The target is a DUF7723 domain-containing protein from Eubacteriales, possibly a single domain of the full protein.

Target sequence: MKLQDKKKIADEADMIINGYAFTKKEDKVFVVHLESFHHVAVIFHDNIIETNMDEIECQIVLDYYHKNKEFLEKNYAEVL

The site is a patch of β-strands with exposed hydrophobic and charged side chains, bordered by a loop and the N-terminal helix. The binder is an antibody Fv, numbered sequentially along each chain.

Starting sequence: VH: EVTLKESGPALVKPTQTLTLTCTFSGFSLSTLGMGVGWIRQPPGKALEWLANIYFNDDKFYNPSLKNRLTISKDTSKNQVVLTMTNMDPVDTATYYCARKTFDGFDVWGQGTMVTVSS VL: DIQMTQSPSSLSASVGDRVTITCLASEDISFILAWYQQKPGKAPKLLIYAADSLQSGVPSRFSGSGSGTDYTLTISSLQPEDFATYYCQQDFLTSLTFGGGTKVEIK

Predicted starting complex, target first:
């Protein structure tokens, strides 16, 4: 993906945690590592269903997701 | 080498239930991020997605066909099974199974033609 | 549910021509778009994923571009083996949607 695509993903993310941008669309959450841009995951029903991350990175991302998933509910001020 | 192959009946009568089996090799459906999907194509028409199943048993169905479709897997046999109820002549198509990853449907079976006729 | 409108439905072109195929999504699909090639009597073949990433083994004359709702497949110099039907497909929502296809005929 191009540099301008990376910036758009960061700007439109619902939350960013330690360089991982999380974007919710319907029941999916898209996760992109902003520094590498090559590490991507799709979360569905609280689990990663598609990814090119290894198991260690997946666990880190899932930990961030579970600790912070209330910020993915965009209708309220906690997203600020 | 990754391969998938569809098997099932070539001819089905209206109202019957179609059962298709996808047998694959060269990957495991227990691997994180792996899925298998089913896509059909009526003669001379566009591709139509039917269903996906993932390594963790998450399932997705085409909303217009959801009440007619059931997808399941047997990871130890490297098989995925699609069942479609109440078949009709408009369901005549080539049925494909394909491996689903983040990149999309990256490896496809050869397809199997299913004709629905009395 | 996202509709994928693909245009043109068919085209004829000469060897060496630049060919452009367009796919319009009914809402923003954030680059989660794939392109497939299907030759008569064969299964589809993945060409491009994530809108612009070339699948392994695909010739460099194929390229993808676009963002938001508007996506394009380009063949920079059409070859005889590129006679096929091309499909776009979104995977952004929980339901996958294919475009209607574009048939490319070689003159």
């Amino acid at each position: 993906m191009k540099l301008q695509d990376k910036k758009k993903i960061a700007d439109e993310a619902d939350m960013i945690i330690n360089g991982y941008a999380f974007t919710k669309k319907e029941d999916k959450v898209f996760v992109v590592h902003l520094e590498s841009f090559h590490h991507v995951a799709v979360i569905f029903h609280d689990n990663i269903i598609e990814t090119n991350m290894d198991e260690i990175e997946c666990q880190i991302v899932l930990d961030y997701y579970h600790k912070n998933k209330e910020f993915l509910e965009k209708n309220y001020a906690e997203v600020l | 080498e990754v391969t998938l192959k569809e098997s099932g009946p070539a001819l089905v009568k209206p109202t019957q239930t179609l059962t298709l089996t996808c047998t694959f090799s060269g990957f495991s459906l227990s691997t994180l991020g792996m899925g298998v999907g089913w896509i059909r194509q009526p003669p001379g028409k566009a591709l139509e997605w039917l269903a996906n199943i993932y390594f963790n048993d998450d399932k997705f169905y085409n909303p217009s066909l959801k009440n007619r479709l059931t997808i399941s897997k047997d990871t130890s046999k490297n098989q995925v099974v699609l069942t479609m109820t109440n078949m009709d002549p408009v369901d005549t198509a080539t049925y494909y199974c394909a491996r689903k990853t983040f990149d999309g449907f990256d490896v496809w079976g050869q397809g199997t033609m299913v004709t629905v006729s009395s | 549910d996202i509709q994928m409108t693909q245009s043109p439905s068919s085209l004829s072109a000469s060897v060496g021509d630049r060919v452009t195929i367009t796919c319009l999504a009914s809402e923003d699909i954030s680059f989660i778009l794939a392109w497939y090639q299907q030759k008569p009597g064969k299964a589809p073949k993945l060409l491009i994923y994530a809108a612009d990433s070339l699948q392994s083994g695909v010739p460099s004359r194929f390229s993808g571009s676009g963002s938001g709702t508007d996506y394009t497949l380009t063949i920079s110099s059409l070859q005889p083996e590129d006679f096929a039907t091309y499909y776009c497909q979104q995977d952004f929502l929980t339901s996958l949607t294919f475009g209607g296809g574009t048939k490319v005929e070689i003159k």

In the starting model, the heavy-chain loops cover target F44, I48, I49, E50, V40 and V42. The light-chain loops meet target K25, E26, K28 and F30, and reach D5 and K8 on the helix. All structures and changes in binding here come from prediction, not measurement.

The first mutant is light-chain F92L, in CDR-L3, where the phenylalanine rests against target K25 and F30. Predicted binding is reduced, and the parent sequence, meaning the best design so far, is kept. The mutant has no reliable pose, but leucine may give up the ring's packing without supplying anything in exchange.

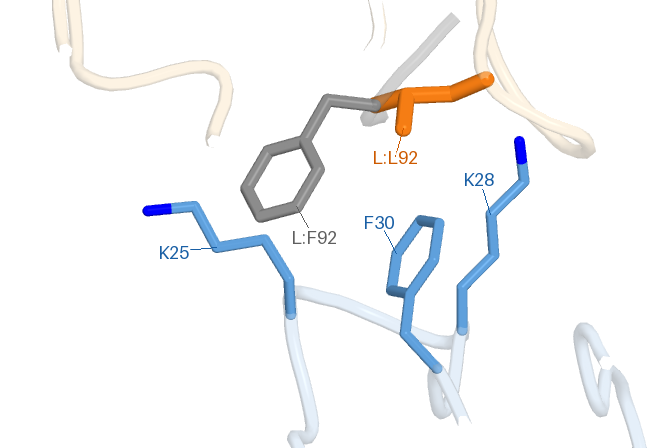
Light-chain F92L laid onto the parent's pose, with the old side chain in gray, the new one in orange and target K25, K28 and F30 in blue. These views use one predicted model apiece and draw its polar contacts as dashes; a bond that most other predictions lack is treated as absent in the text.

Light-chain T94R replaces a CDR-L3 threonine that hydrogen-bonds to target E26, in part through the backbone. The calculation disfavors it. Arginine might seem a natural partner for glutamate, but the complex cannot be modelled with confidence; one possibility is that this position has little room for a long side chain.

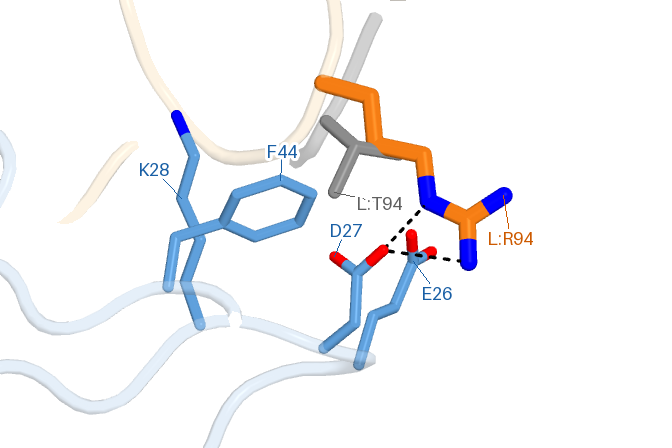
Light-chain T94R with target E26, D27, K28 and F44.

Heavy-chain K100R alters the CDR-H3 lysine that forms a salt bridge with target E50. Predicted binding is weaker, and lysine stays. No dependable pose is available. Since the charge is preserved, the shape or bulk of the guanidinium group is the likelier difficulty.

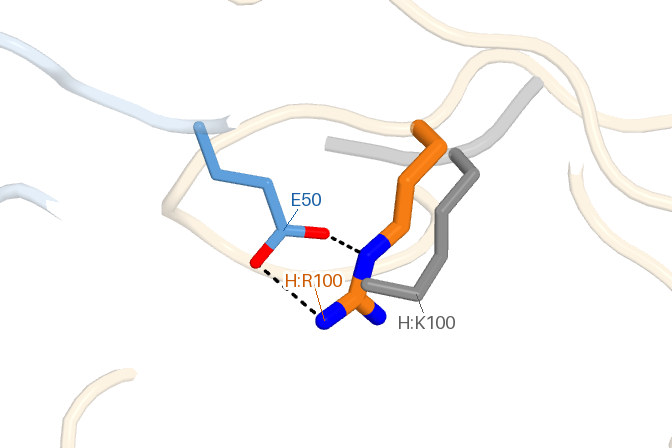
Heavy-chain K100R with target E50.

Light-chain F92V puts a small, β-branched residue in place of the ring lying on target K25 and F30. Predicted binding is reduced. The binding geometry is again uncertain, and as with leucine, uncompensated loss of packing is a plausible cause.

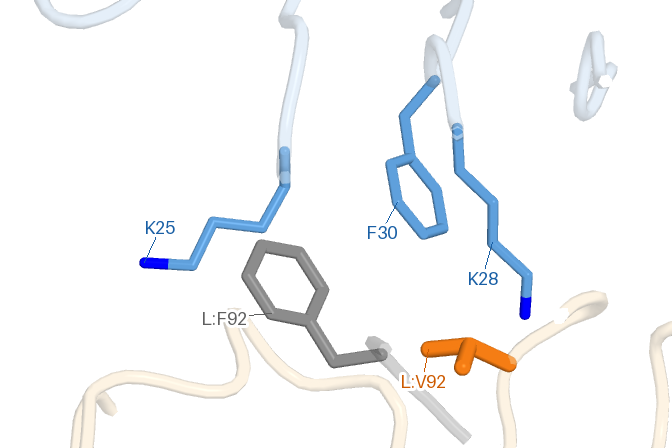
Light-chain F92V laid onto the parent's pose, with target K25, K28 and F30.

Light-chain I32R changes a CDR-L1 isoleucine in contact with target F30. Predicted binding is much stronger, and this mutant becomes the parent sequence. Arginine still lies against F30, while light-chain D52 in CDR-L2 gains a hydrogen bond to the backbone of target M1. Arginine makes no salt bridge here, so the gain may come from a longer side chain without β-branching fitting better over the aromatic ring.

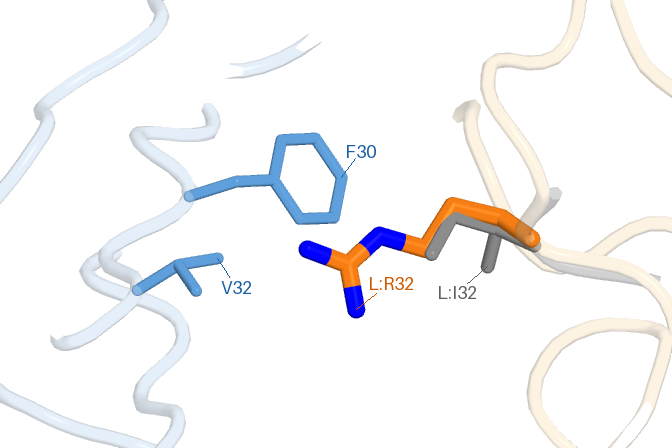
Light-chain I32R with target F30 and V32.

Light-chain S30I enlarges a CDR-L1 serine that has no consistent contact with the target. It is disfavored by the calculation and is not kept. Isoleucine only grazes target I9, E12 and T23. Light-chain R32 gains a salt bridge to target E50, but the bond from light-chain D52 to target M1 disappears, as does the salt bridge from light-chain D91 to target K28. The marginal packing probably does not repay the disturbance nearby.

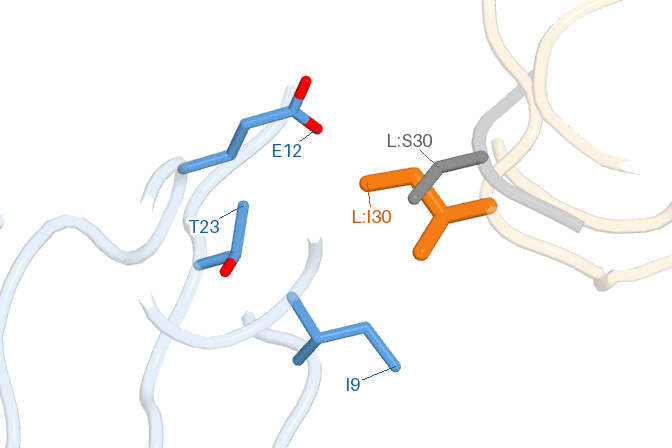
Light-chain S30I with target I9, E12 and T23.

Heavy-chain F102I is in CDR-H3, where the parent's ring now touches target V40, E50, T51 and N52. Predicted binding is greatly improved, and the substitution joins the parent sequence. Isoleucine keeps V40, E50 and T51 but leaves N52, and heavy-chain D58 comes into contact with target I49. A more compact hydrophobic residue may let the heavy chain settle more closely against the strands.

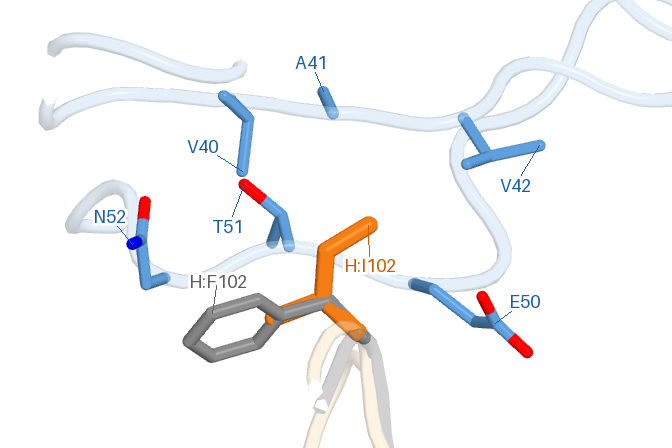
Heavy-chain F102I with target V40, A41, V42, E50, T51 and N52.

Heavy-chain F55Y adds a hydroxyl to a CDR-H2 ring that sits on target I49. Predicted binding is essentially unchanged, so phenylalanine remains. Tyrosine retains the packing and hydrogen-bonds to the backbone of target I48. The new bond may only offset the cost of taking these polar groups out of water.

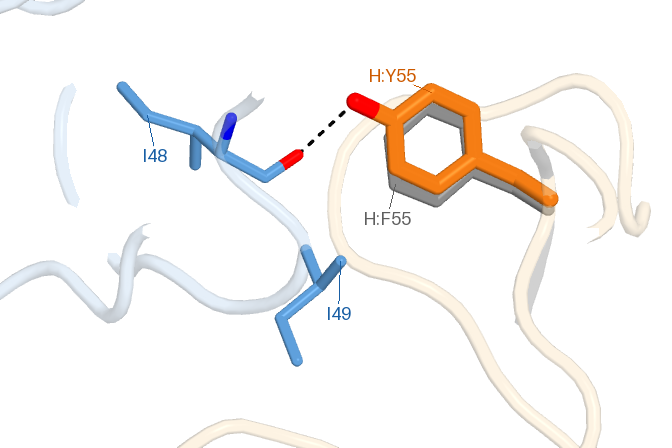
Heavy-chain F55Y with target I48 and I49.

Heavy-chain D58N neutralizes a CDR-H2 aspartate lying against target F44 and I49. The calculation shows no clear preference, and the parent sequence stands. Asparagine touches the same residues, suggesting that the charge matters little here.

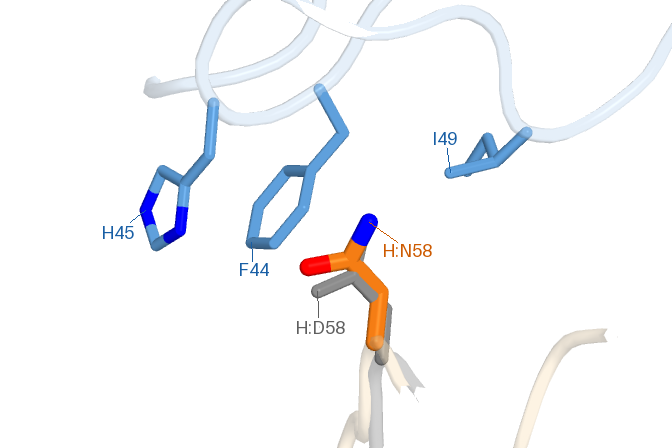
Heavy-chain D58N with target F44, H45 and I49.

Light-chain R32F exchanges the arginine over target F30 for an aromatic ring. Predicted binding is about the same, and arginine is retained. Phenylalanine contacts target F30 and V40; meanwhile heavy-chain I102 reaches target N52, and heavy-chain D58 leaves target I49. That an uncharged residue does as well points to packing as this position's role.

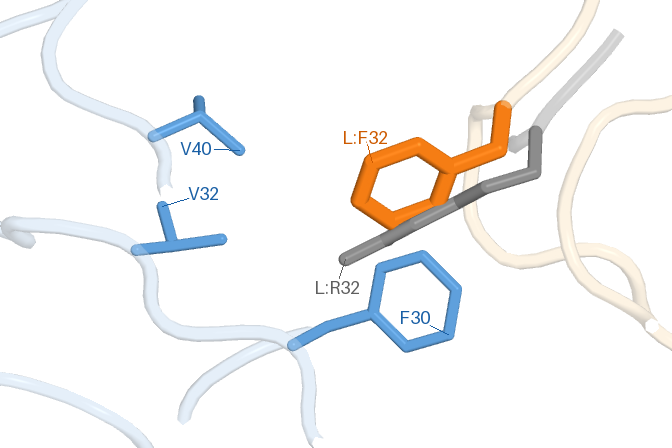
Light-chain R32F with target F30, V32 and V40.

Light-chain T94Y replaces a threonine that, in the current parent sequence, hydrogen-bonds to target E26 and nestles against K28 and F44. Predicted binding is weaker. Tyrosine keeps a hydrogen bond to E26, but its packing shifts to target E26 and D27. Heavy-chain Y54 and D58 lose contact with target I49, and light-chain D91 loses its backbone hydrogen bond to target K28. Together with the arginine result, this suggests that bulk here unsettles the interface across both chains.

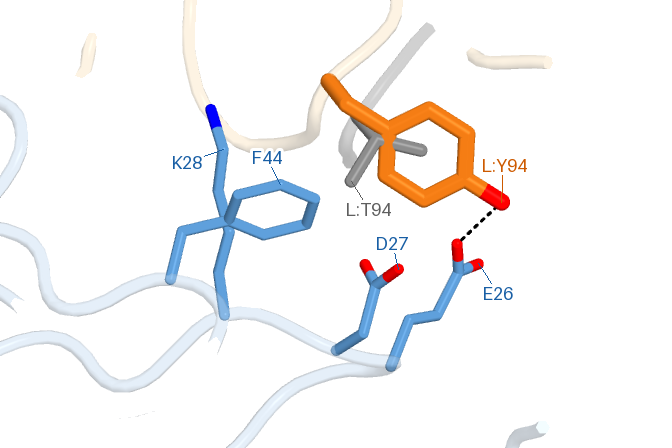
Light-chain T94Y with target E26, D27, K28 and F44.

Light-chain D28S removes a CDR-L1 carboxylate that pairs with target K8 but also lies near the like-charged E12. Predicted binding is effectively unchanged, and aspartate stays. Serine makes no persistent contact, so the lost attraction and relieved repulsion may roughly cancel.

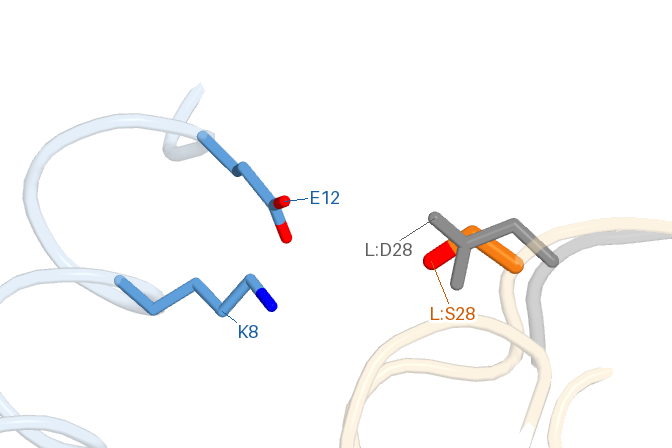
Light-chain D28S with target K8 and E12.

Light-chain R32K substitutes another long, positive side chain for the arginine on target F30. It is neither favored nor disfavored by the calculation and is not carried forward. Lysine also rests on F30. Arginine, phenylalanine and lysine all reach farther than isoleucine and lack its β-branch, which may be why they behave alike.

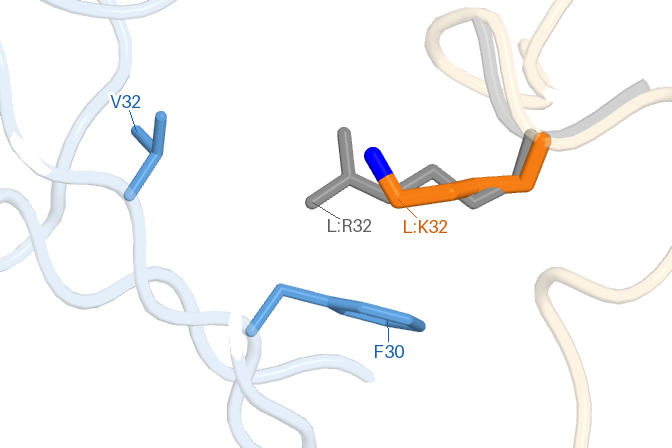
Light-chain R32K with target F30 and V32.

Light-chain F92D places a carboxylate where the ring contacts target K25 and F30. Predicted binding is improved, and the mutant becomes the parent sequence. Aspartate forms salt bridges with target K25 and K28 and a backbone hydrogen bond to K28, while light-chain D91 loses its own backbone bond to that lysine. Light-chain L93 trades target K25 and E26 for K28, heavy-chain I102 adds target A41, and light-chain R32 now lies near the like charge of target K25. Pairing with the lysines probably more than repays the loss of the ring, a compensation that leucine and valine cannot offer.

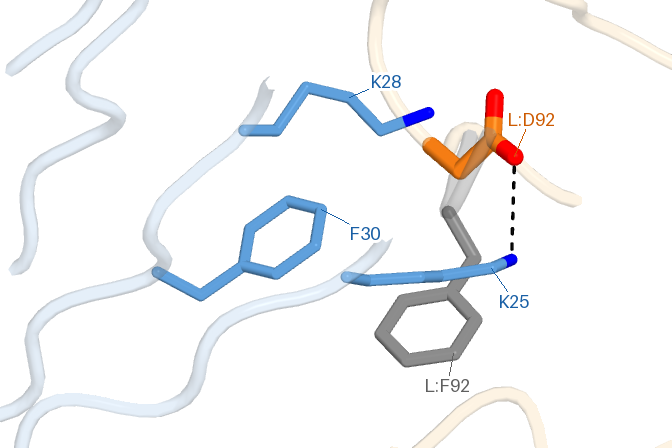
Light-chain F92D with target K25, K28 and F30.

Heavy-chain D58V makes the residue beside target F44 and I49 hydrophobic. Predicted binding is largely unchanged, so the parent sequence is kept. Valine touches the same partners. Among the shifts elsewhere, heavy-chain I102 gains target N52, heavy-chain F60 loses target I49, and light-chain F31 loses target K8. With aspartate, asparagine and valine faring alike, modest size seems to suffice regardless of polarity.

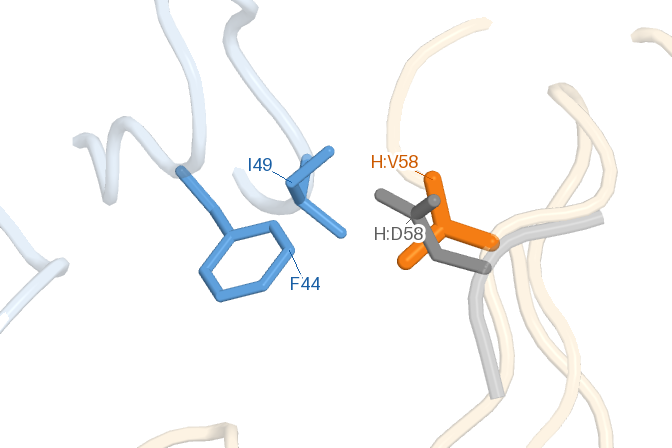
Heavy-chain D58V with target F44 and I49.

The best design overall carries light-chain I32R, heavy-chain F102I and light-chain F92D. Its interface is modelled with confidence, and its predicted binding is much stronger than that of the starting sequence.

Final sequence: VH: EVTLKESGPALVKPTQTLTLTCTFSGFSLSTLGMGVGWIRQPPGKALEWLANIYFNDDKFYNPSLKNRLTISKDTSKNQVVLTMTNMDPVDTATYYCARKTIDGFDVWGQGTMVTVSS VL: DIQMTQSPSSLSASVGDRVTITCLASEDISFRLAWYQQKPGKAPKLLIYAADSLQSGVPSRFSGSGSGTDYTLTISSLQPEDFATYYCQQDDLTSLTFGGGTKVEIK

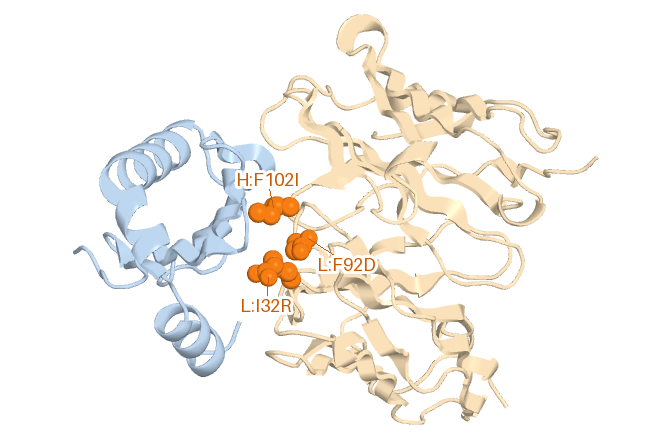
The final complex, with the target in pale blue, the binder in pale orange and the side chains that differ from the start as orange spheres.

The predictions favor a binder that covers this target's hydrophobic strand surface and pairs with the charges around it. On the heavy chain, that means a compact hydrophobic residue at 102 against target V40, A41 and T51, and lysine at 100 for target E50. The heavy-chain aromatics Y54, F55 and F60 surround target I49, although only F55 is varied here. On the light chain, the predictions favor a long or aromatic side chain at 32 over target F30, aspartate at 92 for target K25 and K28, and the small threonine at 94, next to L93, which spreads across the strands. Heavy-chain 55 and 58 and light-chain 28 tolerate the substitutions tried, without clear gain. The calculation disfavors leucine or valine at light-chain 92, bulky residues at light-chain 94, isoleucine at light-chain 30 and arginine at heavy-chain 100.